User: What surface of the target does this nanobody cover?

Advisor: The target is a cupin type-2 domain-containing protein, and the nanobody lies along an extended loop near its C-terminal end and over neighbouring strands and loops. All structures and binding outcomes here are computed predictions, with no assay behind them.

User: These are the sequences, numbered sequentially along each chain rather than by an antibody scheme.

Target: MDQNPVERVTLASLDLGDAARFSAVDVRRITIAPSIHPGAHWHDGPVFGVVESGSVHFRVGDQDEVILRSGDTFFEPGNATITRFDATNEGVTFLAWFPHPTGADPELTMGEFPPQDSTTPTAPRAR

Starting nanobody: QVQLQESGGGLVQAGGSLRLSCAASGTDFSRLILGWYRQAPGKERELVAGINTRGRTGYADSVKSRFTISRDNAKNTVYLQMNSLKPEDTAVYYCAAMLPEDLFPFYWGQGTQVTVSS

Computed backbone of the complex, before any changes:
Amino acid sequence: MDQNPVERVTLASLDLGDAARFSAVDVRRITIAPSIHPGAHWHDGPVFGVVESGSVHFRVGDQDEVILRSGDTFFEPGNATITRFDATNEGVTFLAWFPHPTGADPELTMGEFPPQDSTTPTAPRAR
Amino acid sequence: QVQLQESGGGLVQAGGSLRLSCAASGTDFSRLILGWYRQAPGKERELVAGINTRGRTGYADSVKSRFTISRDNAKNTVYLQMNSLKPEDTAVYYCAAMLPEDLFPFYWGQGTQVTVSS
């Protein structure tokens, strides 16, 4: 008879690469009103989150779009375009963890991640 | 309350240049994440360019290499330099701002018309 009182399900395993360095984490609860569409953006560091209520259209780069609902986790790689994070007509409330170096507060930049300088290559953070 | 005022729009020939300015007041400008959006007749408003509090920038693919966003914190002003203009760049251009804790521009200017003739 299996009577394990603890159940564990791995929802994600994410490789941030050897160069990732974080000494602080901001944790935010964010609510986006129904049908509000923030549009494309990117972060200078990774963002991890979970939807608490409502739903949101989510797409990284040119990957397939998904709709995230209550209990769904998500990952926004640093230095990569988040092409969609738009609330549905239900709105969305989610928790997000923003790891970052101490003294470098997390923030987003509106628009697509800029073209890479041909003389200064940028390695992807989410590999 | 943040207030945004655009200027610099007008009529220009294809291949020409314009520089838009947006003056902000009502808060510490250095804390604002700023952007430019545009809306052509019959189309949805779309992001053109953004600049964060540290000067990092992002652009829509359709304007990369032709448009440059910049900010001057001493003058509380964000700029959009538009070069190599095309007729499809014709739109009302809006300055937008948000605080770092926001995910959507909460403050908007009144818009300035840019018309690019062939």
């Amino acid at each position: 008879m299996d009577q394990n009182p603890v159940e564990r399900v791995t929802l994600a395993s994410l490789d941030l690469g050897d160069a990732a360095r974080f000494s602080a984490v901001d944790v935010r609860r964010i609510t986006i009103a129904p049908s509000i569409h923030p549009g494309a953006h990117w972060h200078d560091g990774p963002v991890f989150g979970v939807v608490e209520s409502g739903s949101v259209h989510f797409r990284v780069g040119d990957q397939d779009e998904v709709i995230l609902r209550s209990g769904d986790t998500f990952f926004e790689p640093g230095n990569a375009t988040i092409t969609r994070f738009d609330a549905t007509n239900e709105g969305v409330t989610f928790l997000a963890w923003f790891p970052h170096p101490t003294g470098a507060d997390p923030e987003l930049t509106m628009g697509e991640f800029p073209p890479q300088d041909s003389t200064t290559p940028t390695a992807p953070r989410a590999r | 309350q943040v207030q945004l005022q655009e200027s610099g729009g007008g009529l220009v020939q294809a291949g020409g240049s314009l520089r838009l300015s947006c003056a902000a007041s009502g808060t510490d400008f250095s804390r604002l994440i700023l952007g430019w959006y545009r809306q052509a007749p019959g189309k949805e408003r779309e992001l053109v360019a953004g600049i964060n509090t540290r000067g990092r920038t992002g652009y829509a693919d359709s304007v990369k290499s032709r448009f440059t966003i910049s900010r001057d914190n001493a003058k509380n002003t964000v700029y959009l330099q538009m070069n190599s203009l095309k007729p499809e760049d014709t739109a009302v251009y809006y300055c937008a701002a948000m605080l770092p804790e926001d995910l959507f521009p909460f403050y908007w200017g009144q818009g300035t018309q840019v018309t690019v003739s062939s």

What does the nanobody mutation R56Q do in CDR2?

Advisor: Predicted binding is about the same. Gln56 rests against target Trp42 just as Arg56 does, so the positive charge seems unnecessary. The starting design remains the current lead.

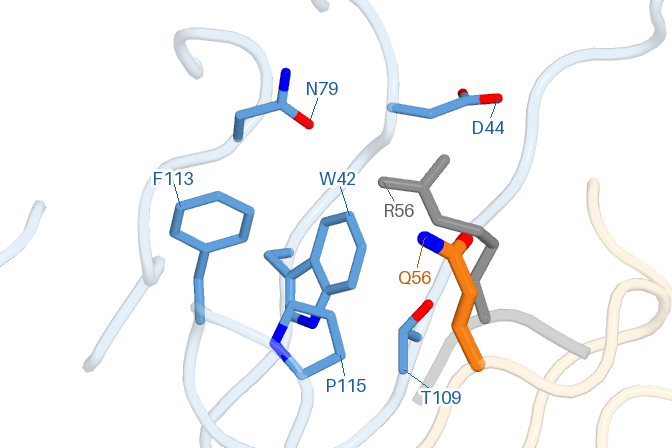
R56Q near target Trp42, with the old side chain gray, the new one orange and target residues blue. Throughout, dashed lines are the polar contacts of just the one model drawn; the text goes by what most predictions agree on, which may be fewer bonds.

User: What about R56Q together with L103F in CDR3?

Advisor: This variant is predicted to bind more tightly, and it becomes the current lead with both mutations. Leu103 touches target Ile30 and Phe94, whereas Phe103 reaches target Ile30, Ile32, Pro38, His41, Phe85 and Leu108. Since R56Q alone changes little, the gain probably comes from the larger ring filling this mostly hydrophobic patch.

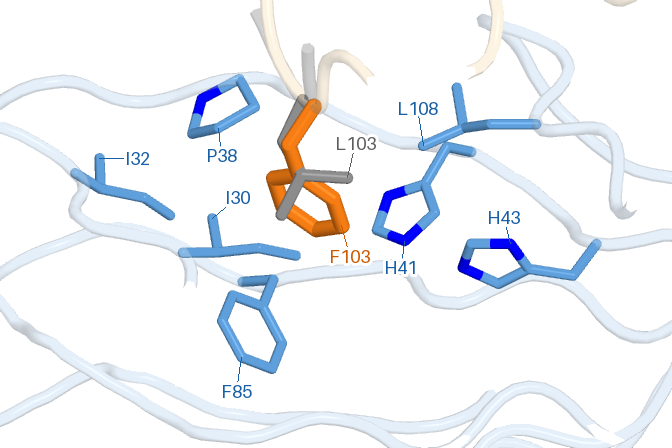
L103F among target Ile30, Ile32, His41 and Leu108.

User: How does G50M in CDR2 fare?

Advisor: It is predicted to bind far more weakly and is dropped. Gly50 grazes target Thr109 and Met110, and with methionine there the model finds no reliable arrangement of the complex. A long side chain probably has no room against that loop.

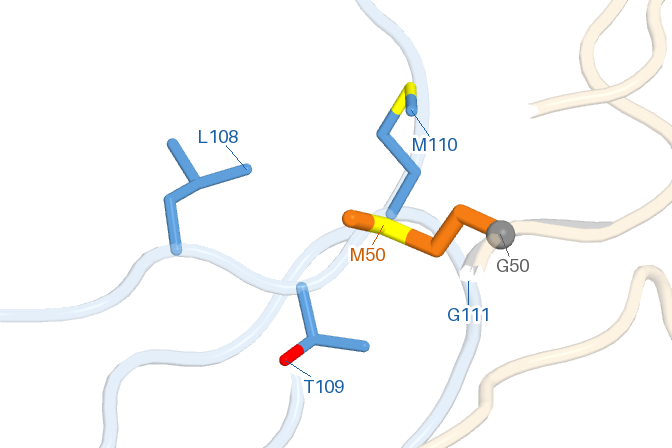
G50M overlaid on the earlier design's pose, beside target Thr109 and Met110.

User: And R54L, in the same CDR?

Advisor: The binding prediction hardly moves, so the current lead stays. Arg54 forms a salt bridge with target Asp44 and a hydrogen bond to the backbone of target Asp105. Leucine keeps only the packing against target Glu107, which suggests those polar links add little overall.

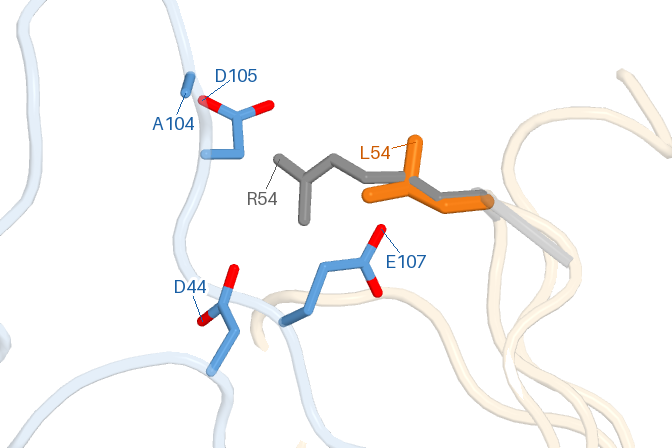
R54L with target Asp44, Asp105 and Glu107.

User: What happens with G58S in CDR2?

Advisor: Predicted binding weakens, and the mutation is left behind. Gly58 sits lightly against the target loop from Thr109 to Glu112. Serine adds hydrogen bonds to that loop's backbone, but nanobody Tyr59 loses its backbone pairing with target Glu112, and nanobody Lys64 loses its salt bridge to the same residue.

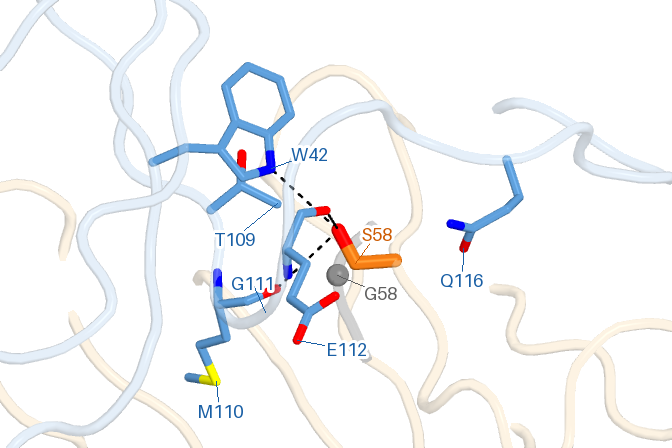
G58S beside target Met110 and Glu112.

User: And G58P at that position?

Advisor: This too is predicted to bind more weakly, so glycine stays. Proline presses against target Thr109, Gly111 and Pro115, yet the backbone bond between nanobody Tyr59 and target Glu112 again disappears. Glycine's small size or flexibility may be what lets the chains pair up.

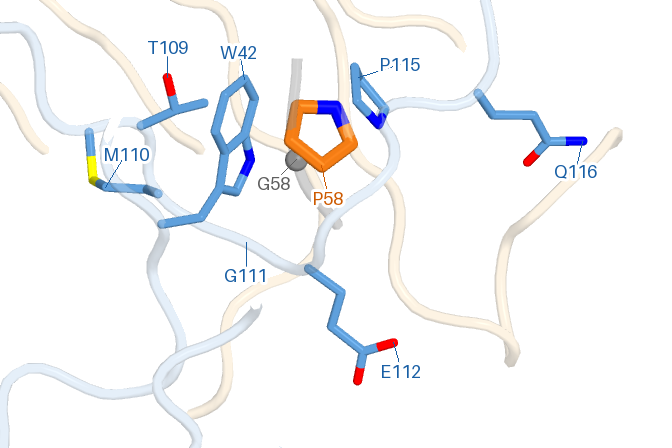
G58P near target Thr109, Gly111 and Pro115.

User: What about its neighbour, with Y59G?

Advisor: Expected binding is essentially unchanged, as is the current lead. The ring's contact with target Gln116 goes, along with the salt bridge from nanobody Lys64, but Gly59 still bonds to the backbone of target Glu112. The main chain appears to be what counts here.

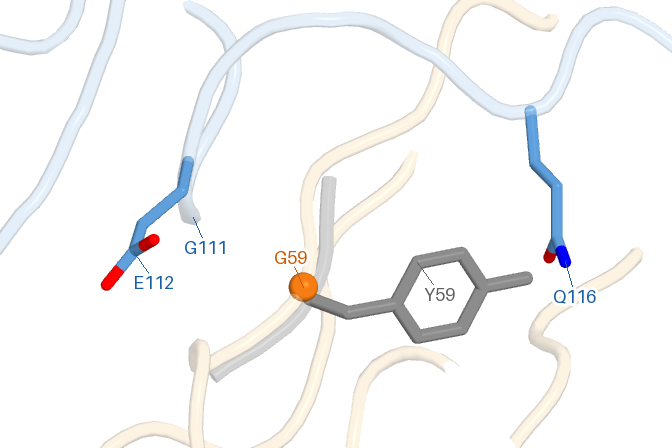
Y59G with target Glu112 and Gln116.

User: What does I33V do in CDR1?

Advisor: It makes little difference to predicted binding and is not kept. Isoleucine and the shorter valine both only brush target Glu107, Leu108 and Met110, so there is little packing to lose.

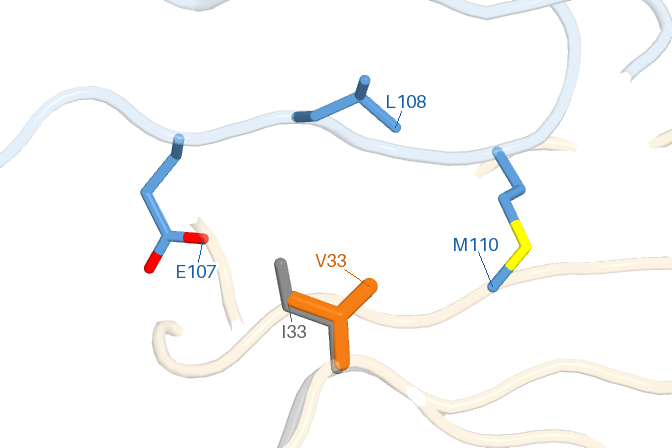
I33V facing target Glu107, Leu108 and Met110.

User: How about G35F, also in CDR1?

Advisor: The variant is predicted to bind much more weakly and is discarded. Gly35 lies just within reach of target Met110, and phenylalanine leaves no dependable model of the complex. The ring probably takes space that the methionine needs.

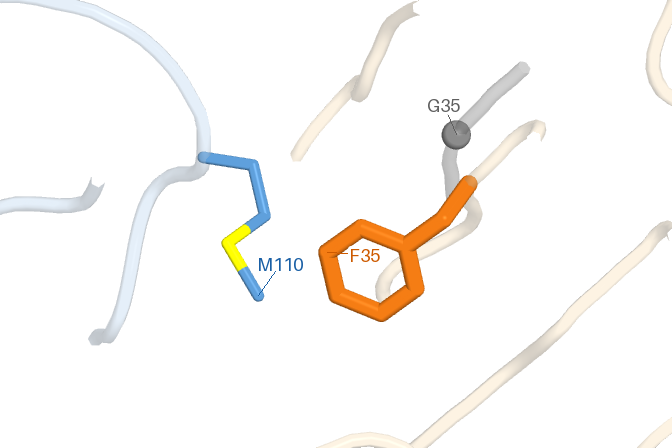
G35F next to target Met110.

User: And G35A?

Advisor: With alanine the nanobody is predicted to bind more tightly, making this the current lead. The new methyl group packs against target Met110, while nanobody Tyr37 and Pro105 lose their contacts with it. Nanobody Ile33 also settles onto target Leu108. The gap seems big enough for a methyl but too small for a ring.

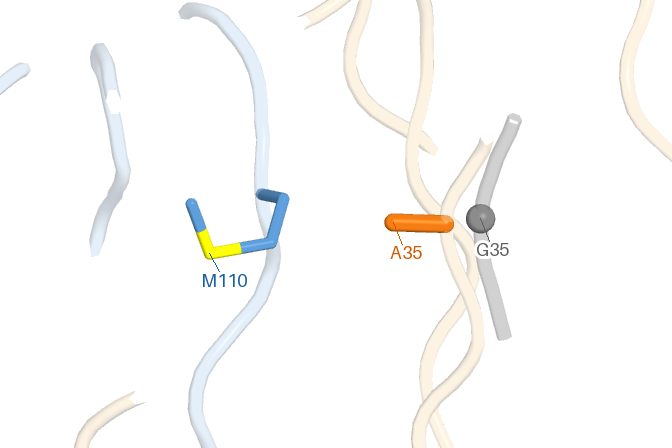
G35A beside target Met110.

User: What comes of P100Y in CDR3?

Advisor: Modelled binding stays level, so proline is retained. Pro100 skims target Arg28 and Pro106. Tyrosine hydrogen-bonds to target Asp26 and Arg28 and lies against target Asp105 and Pro106. The contacts don't explain why this brings no gain.

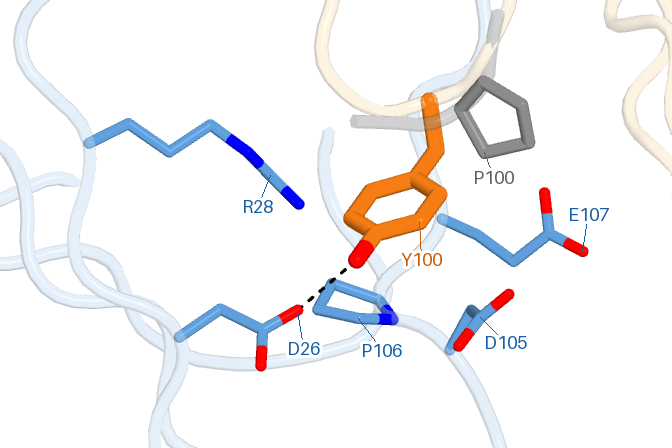
P100Y among target Asp26, Arg28, Asp105 and Pro106.

User: Back in CDR2, what does G50S do?

Advisor: Far weaker binding is predicted, and the current lead keeps its glycine. Gly50 makes a backbone-to-backbone hydrogen bond with target Met110. Serine bonds to that backbone and packs on the methionine, but the main-chain pairing is lost, as is that of nanobody Tyr59 with target Glu112. Taken with G50M, this suggests that even a small side chain crowds the loop.

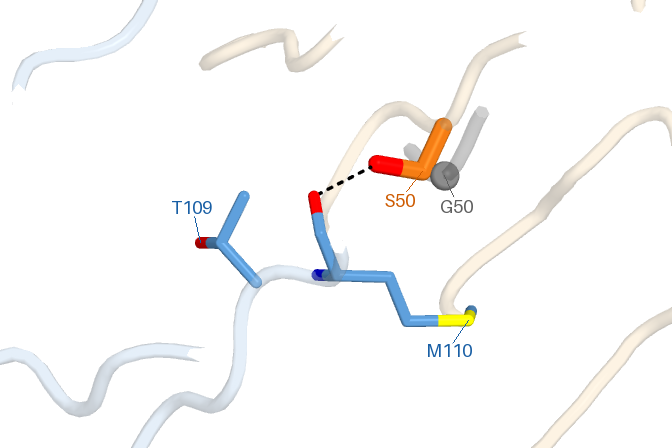
G50S against target Thr109 and Met110.

User: And T53R in that CDR?

Advisor: The variant is predicted to bind about as well as the current lead, which stays. Thr53 hydrogen-bonds to target Glu107. Arginine instead forms a salt bridge with it and bonds to the backbone of target Pro106, while nanobody Arg54 loses its own bridge to that glutamate. One arginine seems simply to replace the other.

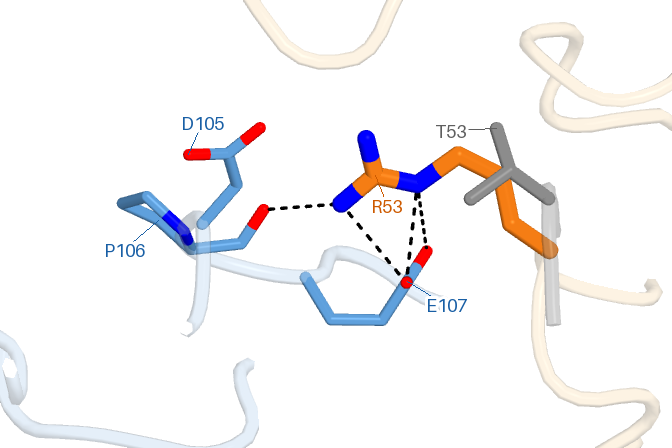
T53R near target Pro106 and Glu107.

User: What about Y59N?

Advisor: There is no real shift in predicted binding, and tyrosine remains. Asparagine trades packing on target Gln116 for a hydrogen bond and preserves the backbone link to target Glu112. As with Y59G, the salt bridge from nanobody Lys64 goes at no evident cost.

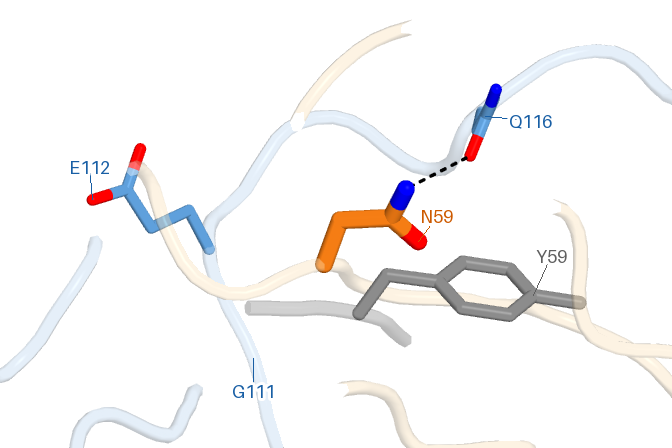
Y59N alongside target Glu112 and Gln116.

User: How does I33V behave now that Ala35 is present?

Advisor: Again the predicted binding holds steady, and the mutation is not adopted. Ile33 now packs against target Leu108 and valine only grazes it, so that contact appears to be minor.

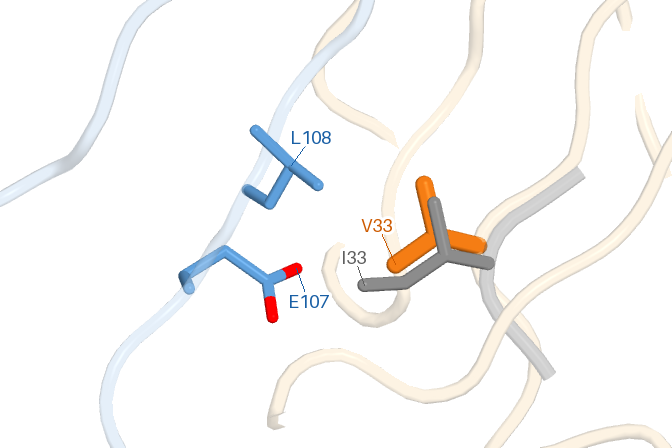
I33V with target Glu107 and Leu108.

User: What does P105N do in CDR3?

Advisor: Tighter binding is predicted, and this variant takes over as the current lead. Neither proline nor asparagine touches the target consistently, so the effect is presumably indirect, perhaps through the shape of CDR3. Nanobody Arg31 gains a salt bridge with target Asp105, nanobody Pro100 packs on that aspartate, and nanobody Asn52 bonds to target Glu107. Meanwhile nanobody Arg54 gives up polar links to both target residues.

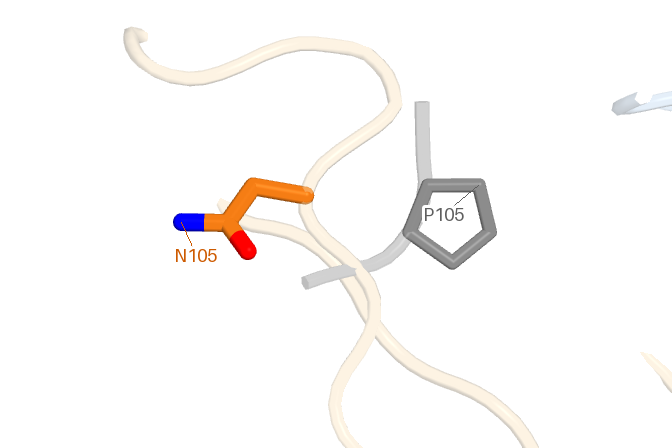
P105N, with no target residue close enough to be drawn.

User: And Q56I in CDR2?

Advisor: It leaves predicted binding much as it is, so glutamine stays. Isoleucine keeps the contact with target Trp42 and adds target Pro115, but the newly gained contacts of nanobody Arg31, Asn52 and Pro100 fall away. Charged, polar and hydrophobic side chains all seem acceptable here.

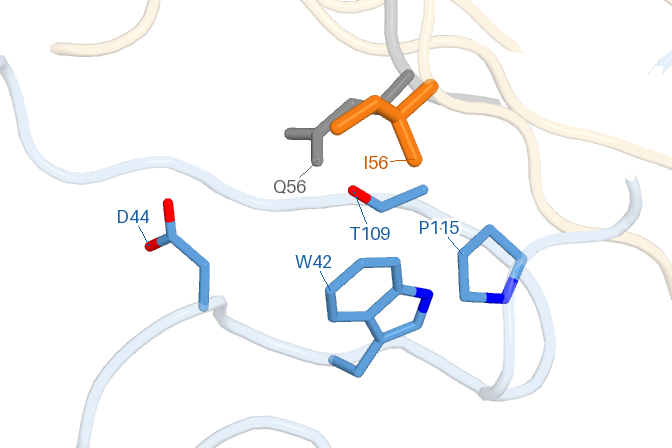
Q56I near target Trp42 and Pro115.

User: What about F103W in CDR3?

Advisor: This variant is predicted to bind more weakly and is set aside. In the current lead, Phe103 now sits among target His43, Phe98, Pro106, Glu107 and Leu108, and tryptophan touches the same residues. However, nanobody Arg31, Ile33 and Asn52 lose links to target Asp105, Leu108 and Glu107, respectively. The bulkier ring may nudge that loop out of place.

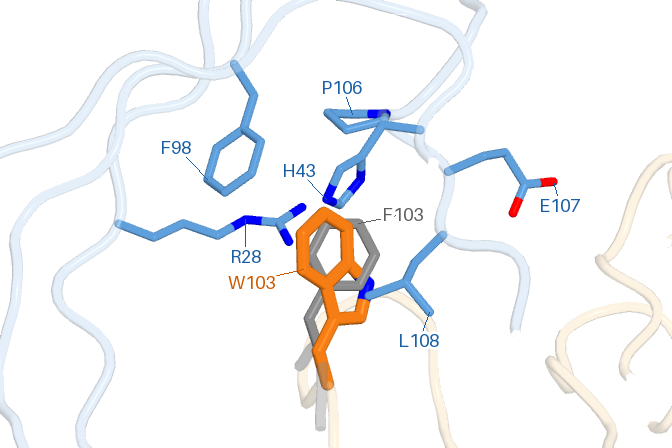
F103W among target His43, Phe98 and Leu108.

User: Which design comes out best overall?

Advisor: The one carrying G35A, R56Q, L103F and P105N. It is predicted to bind far more tightly than the starting nanobody, with a confidently modelled interface.

Its sequence: QVQLQESGGGLVQAGGSLRLSCAASGTDFSRLILAWYRQAPGKERELVAGINTRGQTGYADSVKSRFTISRDNAKNTVYLQMNSLKPEDTAVYYCAAMLPEDFFNFYWGQGTQVTVSS

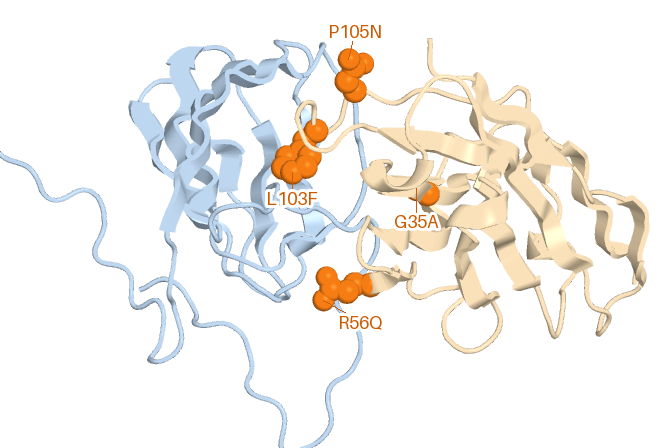
The final complex, with the target pale blue, the nanobody pale orange and side chains that differ from the start as orange spheres.

User: So what does this target want from a binder?

Advisor: The predictions favor a close fit along the target loop from Glu107 to Glu112. Nanobody Gly50 and residue 59 pair with the backbone of target Met110 and Glu112, and glycine is preferred at both 50 and 58. The side chain of target Met110 is surrounded by nanobody Ala35, Leu47, Met98 and Phe106, while nanobody Asn52 and Thr53 offer hydrogen bonds to target Glu107.

In CDR3, the predictions favor phenylalanine over leucine or tryptophan at 103, against target Leu108 and its neighbours, and asparagine over proline at 105. Nanobody positions 33, 53, 54, 56, 59 and 100 tolerate the replacements tried, and an extra hydrogen bond or salt bridge is no guarantee of a gain. The things to avoid are side chains at 50 and 58, a large ring at 35, and changes that break the backbone pairing with the target loop.